# Shaping a minibinder against a Pseudomonadota conserved domain protein

The starting design is a helical minibinder of 76 residues that rests its second and third helices against the target, a conserved domain protein from Pseudomonadota. Every structure and binding effect here is computed, not measured.

Target sequence: MSEEQLEYDPEWTLATLNDAKEALEDLIAQVEDSPEEVKEILEENIANVYAKLNYAFNSAKDGPDALLSMPDDELVAFPSVLPLKHKVEFEEKDEEKPDEVQ

Starting design: MSEAERVFEEMMKTPEGREVLRKIHEAGKKAERSGDPALRRQYIFGAKFMVKRLRPDIKNPDAFVDYAAEVLKALQ

Structure prediction before any mutation:
């Protein structure tokens, strides 16, 4: 009879969630210090917060051994139950802008 | 000799210690190979957590892991 009673690691989960919390608090502090640079701050740092949350979720079952056994793509992947696969298409250039600004 | 140097040499002497060092080495290699800066930090974070859990007697486990990762990288 095989045993699987320790397949979730709450201590590891708390550690990784706290790490994500600290990253978010650092991000908030950066915005507070330099609110005029919020776009650049978010673009440079928000992915780190997402990665830490995804990592916490995806490694919770295996604990720190997930780092050695899971591919990088699976460790940072958004959980399949989160509908964040929203693609935004932007037009690159506005050279169609009329010559009205003369 | 620093705590990190003593712990490293102690771990090399047993199969259990060498397994811990192997995991630190693998975490360091995954951190270097990852193109994602966020994930690079997470691999080292996991190694540090593992050592803190396994060896609560180490006064500065973060420094030990950083030392061990660098030594193992130099040795290949």
């Amino acid at each position: 009879m095989s045993e699987e009673q320790l397949e979730y690691d709450p201590e590891w989960t708390l550690a990784t969630l706290n790490d994500a919390k600290e990253a978010l608090e650092d991000l908030i502090a950066q915005v507070e210090d330099s609110p005029e640079e919020v776009k650049e701050i978010l673009e440079e740092n928000i992915a780190n917060v997402y990665a830490k949350l995804n990592y916490a979720f995806n490694s919770a079952k295996d604990g720190p051994d997930a780092l050695l056994s899971m591919p990088d793509d699976e460790l940072v992947a958004f959980p399949s139950v989160l509908p964040l696969k929203h693609k935004v298409e932007f037009e690159e250039k506005d050279e169609e802008k009329p010559d009205e600004v003369q | 000799m620093s705590e990190a140097e003593r712990v490293f040499e102690e771990m090399m002497k047993t199969p259990e210690g060498r397994e811990v060092l192997r995991k630190i080495h693998e975490a360091g290699k995954k951190a270097e190979r990852s193109g994602d800066p966020a994930l690079r930090r997470q691999y080292i974070f996991g190694a540090k957590f593992m050592v803190k859990r396994l060896r609560p007697d180490i006064k500065n486990p973060d420094a030990f892991v950083d030392y061990a990762a660098e030594v193992l990288k130099a040795l290949q």

On helix 3, binder F45 and F49 lie against target W12 and A15, binder Q42 meets target Y55, and binder R53 forms salt bridges with target D9 and E11. Binder L39 and Y43 cover the area around target L75. From helix 2, binder K23 pairs with target D65.

## The surface around target W12 and Y55

What comes of swapping Q to Y at position 42 and F to W at position 49? Predicted binding stays about the same, and the starting design remains the running best. Binder Y42 trades a hydrogen bond with target Y55 for bonds to the backbone of target A51 and K52, while binder W49 loses contact with target A15. Gains and losses may cancel.

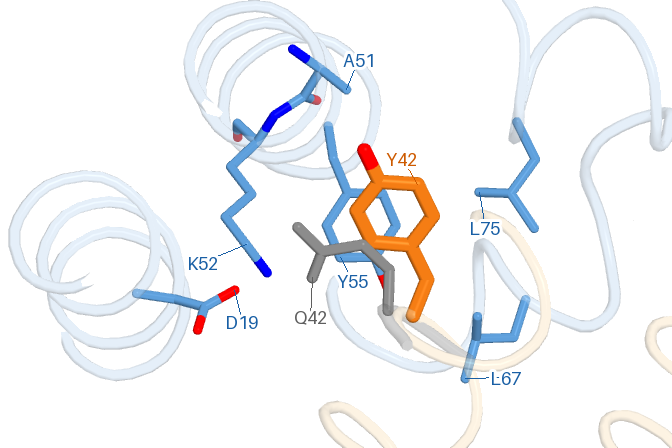
Q to Y at position 42, with the old side chain gray, the new one orange, and target residues including A51, K52 and Y55 blue. Each close-up shows one of several predicted models, with close polar atoms joined by dashes; the discussion ignores those that don't recur across predictions.

How do A to L at position 27 and G to I at position 46 fare? The variant performs much like the running best in silico and is not kept. Both positions go from grazing the target to resting on it, binder L27 on target L67 and L68, and binder I46 on target W12, Y55, P64 and L67. Contacts lost by binder L39, Q42 and Y43 may offset this.

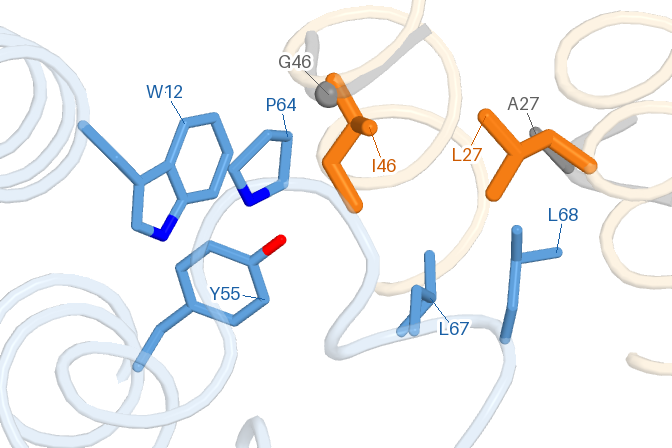
G to I at position 46 and A to L at position 27, near target W12, Y55, L67 and L68.

What about Q to L at position 42 with F to L at position 45? This is a better predicted binder and becomes the running best. Binder L42 gives up the hydrogen bond to target Y55 but packs against target W12, Y55 and L67, a hydrophobic patch that plausibly suits leucine. Binder L45 keeps the old ring's contacts except target A15. Neither swap can be credited alone.

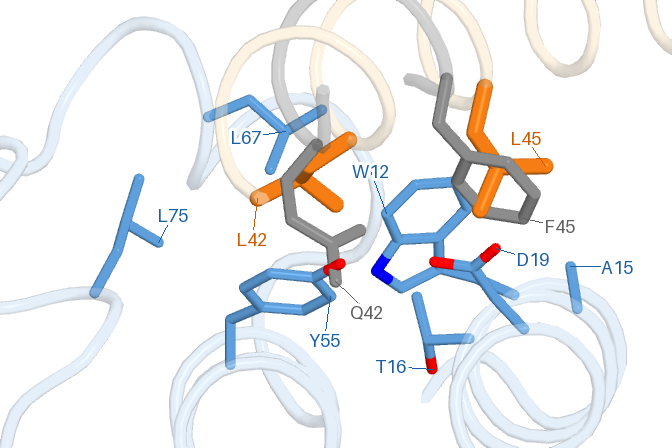
Q to L at position 42 and F to L at position 45, near target W12, Y55 and L67.

## The edge near target E11 and P64

What follows from K to H at position 23 and F to W at position 49? The modelled interaction gets weaker, so both are dropped. Histidine, shorter than lysine and mostly neutral, loses the salt bridge to target D65. Binder W49 adds contact with target D9, but binder R53 no longer pairs with target E11. The lost charge pairs may contribute.

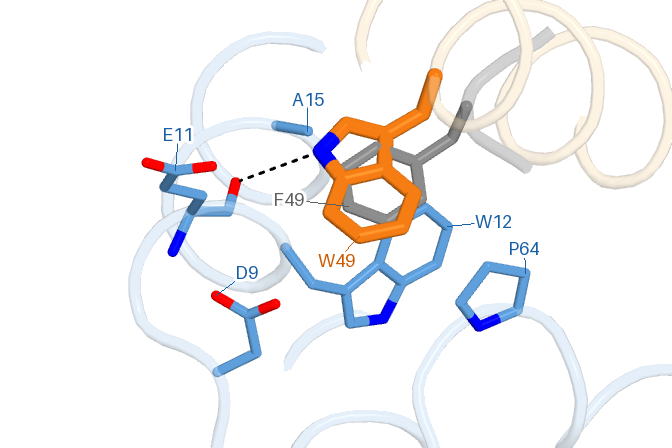
F to W at position 49, beside target D9, E11, W12 and P64.

How does the design respond to R to S at position 53? It is a far poorer predicted binder and is set aside, with no reliable placement on the target. Serine is short and uncharged, so losing arginine's salt bridges to target D9 and E11 is the likely cause.

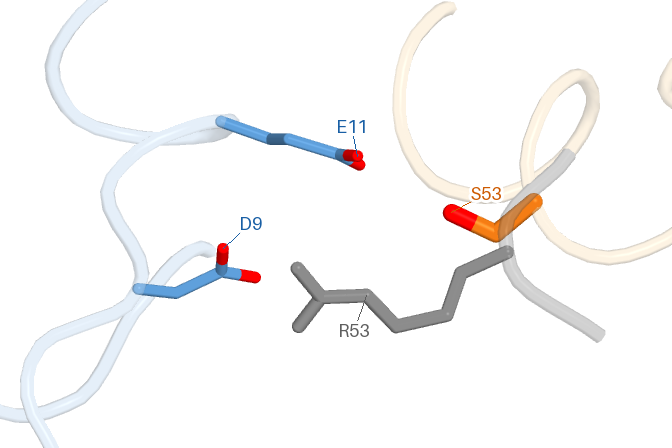
R to S at position 53, with target D9 and E11.

And A to D at position 27 with R to N at position 53? This variant underperforms badly in silico and is discarded. Its placement is uncertain, so no new contacts can be read. Asparagine cannot replace arginine's charge pairs either, which leaves the effect of an aspartate near target L68 unknown.

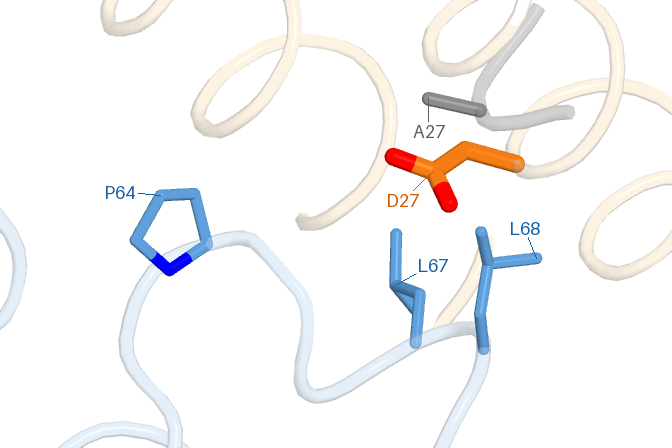
A to D at position 27, near target P64, L67 and L68.

What does F to K at position 49 do? The variant is expected to be a much weaker binder, and the running best stands. Phenylalanine sits among target E11, W12, A15 and P64, whereas the lysine variant finds no convincing fit. A flexible, charged chain probably substitutes poorly for a flat hydrophobic ring, even with acidic residues nearby.

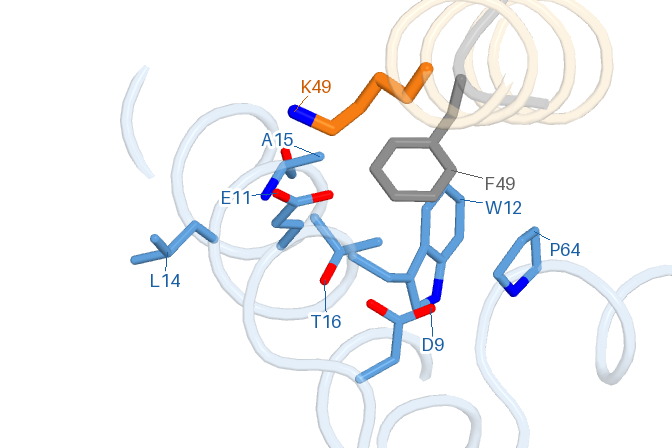
F to K at position 49, laid onto the earlier design's pose beside target E11, W12, A15 and P64.

Where do K to M at position 23 and F to Y at position 49 lead? The modelled interaction gets far weaker, and neither swap stays. Methionine cannot form a salt bridge with target D65, and tyrosine adds a hydroxyl to the ring that sat by target W12. With no trustworthy arrangement to inspect, either or both could be responsible.

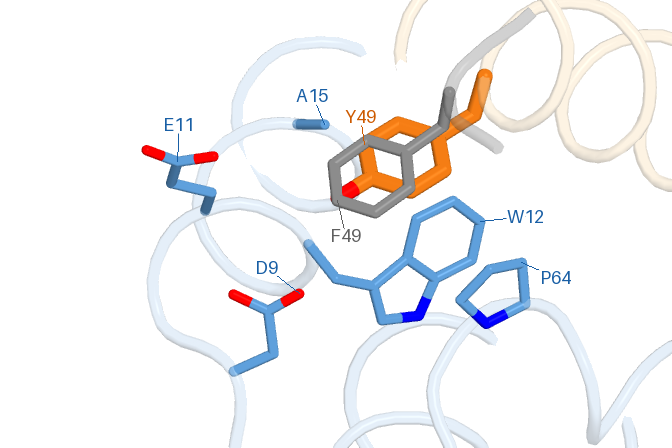
F to Y at position 49, near target E11, W12 and P64.

## Target L67 to V76 and the adjoining core

What happens with V to I at position 7 and Y to F at position 43? The variant outperforms the running best in silico and replaces it. Binder F43 loses the hydrogen bond to target D72 but now packs against target D72 and L75 as well as L67, and binder R41 gains a salt bridge to target D19. Binder position 7 has no consistent target contact before or after, though an indirect contribution is possible.

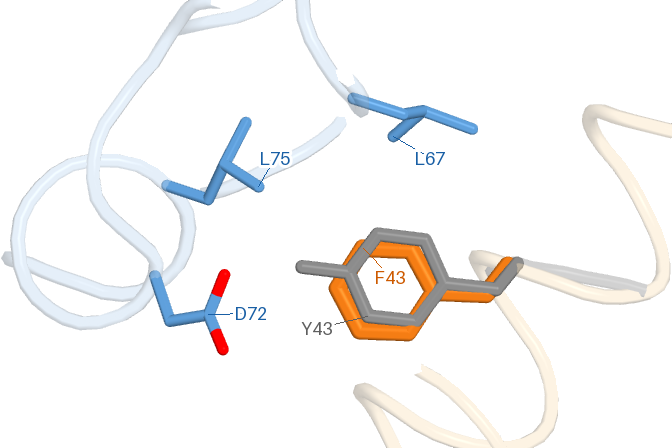
Y to F at position 43, beside target L67, D72 and L75.

How does A to S at position 27 turn out? It gives a better predicted binder and is carried forward. Serine, like alanine, only brushes target L68. Binder L42 picks up target L75, but the contacts do not clearly explain the gain.

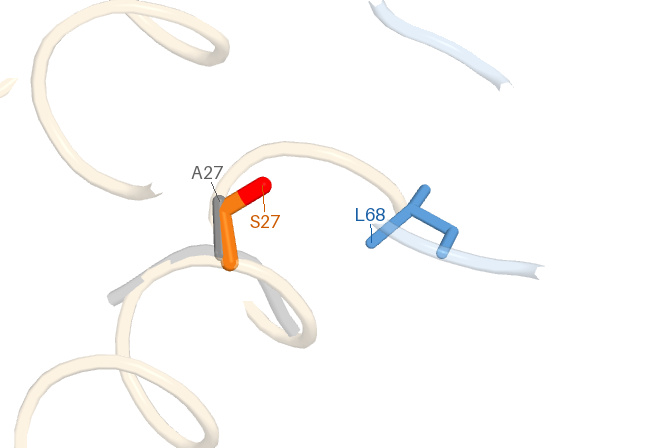
A to S at position 27, next to target L68.

What does F to W at position 49 do by itself? The variant underperforms in silico, so phenylalanine stays. Both rings touch target E11, W12, A15 and P64. Elsewhere, binder M50 gains target L68 and binder L42 loses target L75, suggesting that the bulkier ring shifts how helix 3 sits.

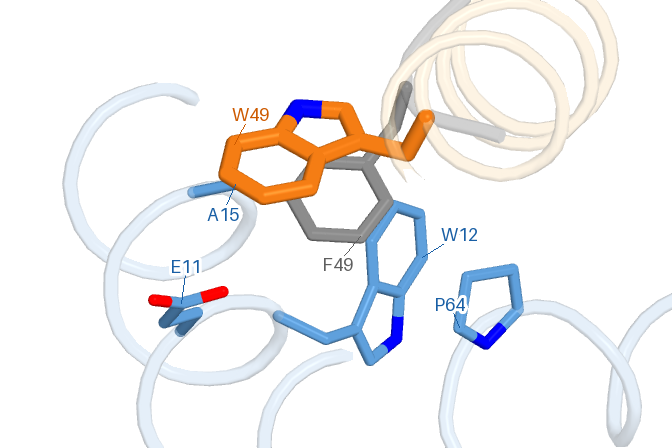
F to W at position 49, among target E11, W12, A15 and P64.

What results from K to V at position 23 and L to M at position 39? This is a far poorer predicted binder and is not kept. Binder V23 loses the salt bridge to target D65 and hardly reaches target L68. Binder M39 touches target D72 in place of L75, while binder L42 leaves target W12 and binder F43 leaves target L75. Both charge pairing and packing appear to suffer.

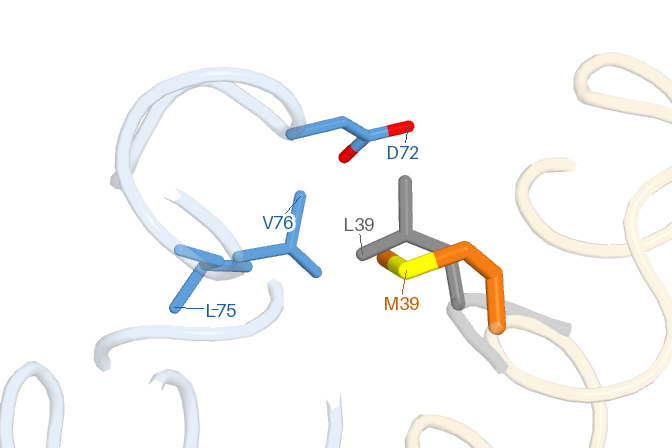
L to M at position 39, near target D72, L75 and V76.

How about L to K at position 42 with L to F at position 45? The modelled interaction is about as strong as before, leaving the running best unchanged. Binder K42 loses target W12 and L67, but lies along target Y55 and L75 and hydrogen bonds to the latter's backbone. Binder F45 adds target A15. Lysine's hydrocarbon stem may partly stand in for leucine.

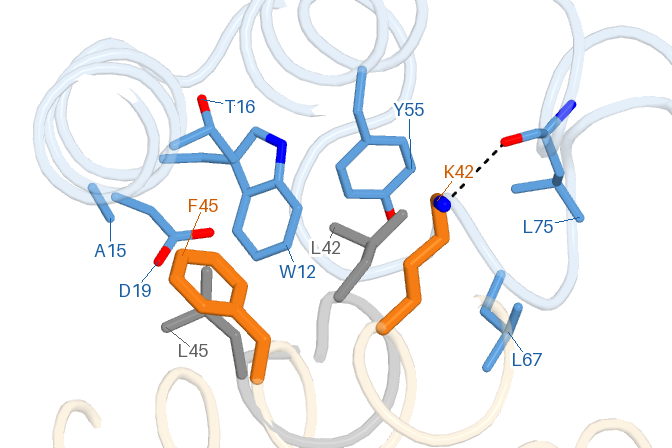
L to K at position 42 and L to F at position 45, near target W12, A15, Y55 and L75.

What is the effect of L to I at position 42, F to I at position 43 and L to A at position 45? The variant is expected to bind far more weakly and is dropped. It cannot be placed with confidence. The replaced side chains span target W12, Y55, L67 and L75, so reshaping one and shrinking the others probably removes too much packing.

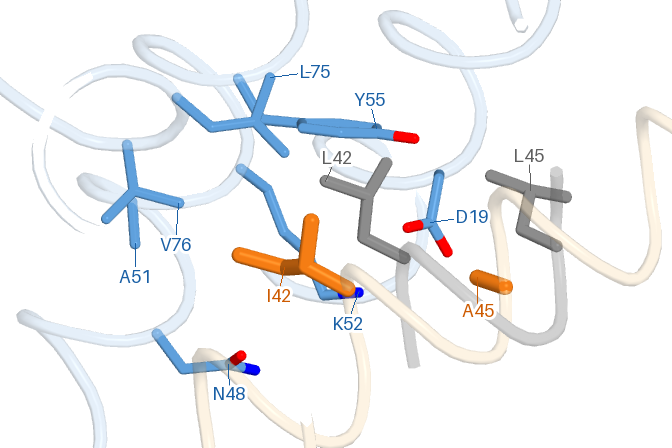
L to I at position 42 and L to A at position 45, with target D19, Y55 and L75.

## The polar rims at target D72 and K52

What do K to M at position 30 and D to R at position 36 bring? The modelled interaction gets much weaker, and neither is retained. Binder M30 still touches target L68 but loses the running best's salt bridge to target D72. Binder R36, in a loop, newly pairs with target D73 and touches target V76. That apparently fails to offset the losses, which include the bridge from binder R53 to target E11.

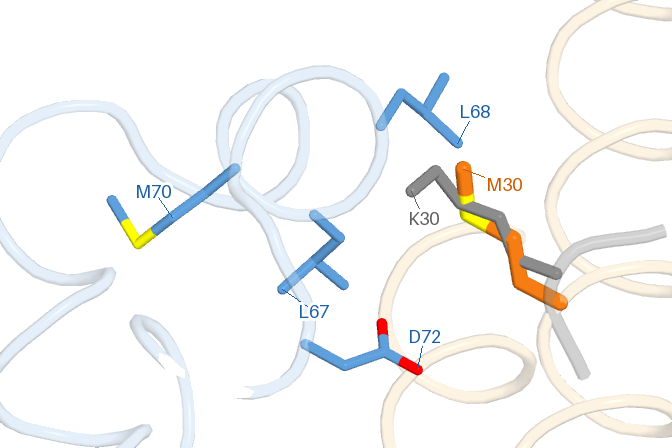
K to M at position 30, beside target L67, L68, M70 and D72.

How do I to A at position 24, A to D at position 38 and R to H at position 41 fare? The variant is a far better predicted binder and becomes the running best. Where alanine touched target Y55, binder D38 hydrogen bonds to target N48 and rests on target A51. Binder R41 paired with target D19 but sat near the positive target K52, whereas binder H41 hydrogen bonds to both. Relief of that repulsion may help, though no swap is isolated. Binder position 24 makes no lasting target contact either way.

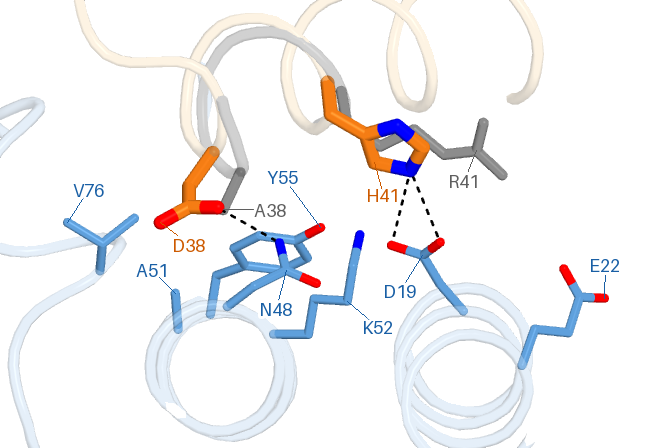
A to D at position 38 and R to H at position 41, near target D19, N48, A51 and K52.

What comes of H to A at position 41 with L to Q at position 42? The variant underperforms by a wide margin in silico and is set aside, its position on the target uncertain. Alanine cannot make histidine's hydrogen bonds to target D19 and K52, and glutamine may pack less well than leucine around target Y55.

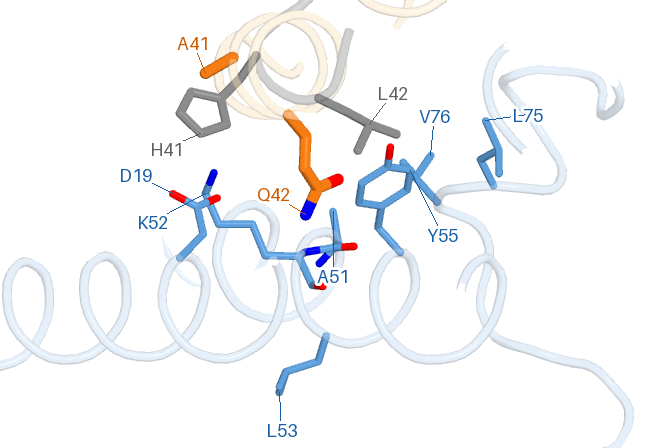
H to A at position 41 and L to Q at position 42, with target D19, K52, Y55 and L75.

## The whole interface

The overall best design carries I7, A24, S27, D38, H41, L42, F43 and L45. It is expected to be a far stronger binder than the starting design, and its interface is confidently modelled.

Final design: MSEAERIFEEMMKTPEGREVLRKAHESGKKAERSGDPDLRHLFILGAKFMVKRLRPDIKNPDAFVDYAAEVLKALQ

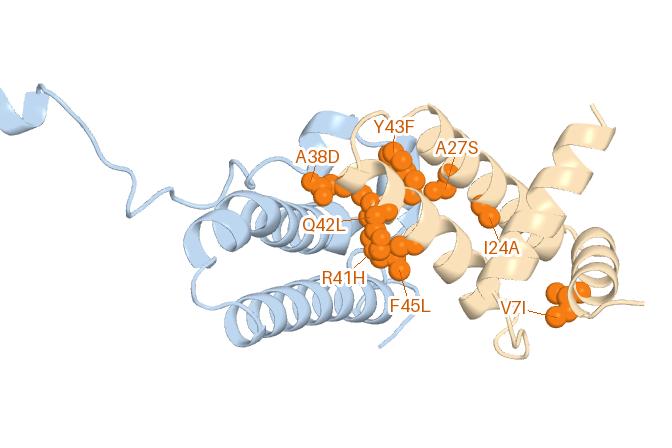
The final complex, with the target pale blue, the binder pale orange, and side chains that differ from the start as orange spheres.

The predictions favor a hydrophobic face on helix 3, with binder L39, L42, F43, L45 and F49 covering target W12, Y55, P64, L67 and L75. Binder position 49 prefers phenylalanine to tryptophan or lysine, while positions 42 and 45 also tolerate lysine and phenylalanine as a pair.

Around that face, they favor positive side chains at binder positions 23, 30 and 53, opposite target D65, D72 and the D9 and E11 pair respectively. Hydrogen bonding groups at binder positions 38 and 41 appear to suit the rim around target D19, N48 and K52, and serine helps at binder position 27 for unclear reasons. The modelled results argue against removing the salt bridges at binder positions 23, 30 and 53, shrinking several core side chains at once and, more tentatively, placing a positive charge beside target K52.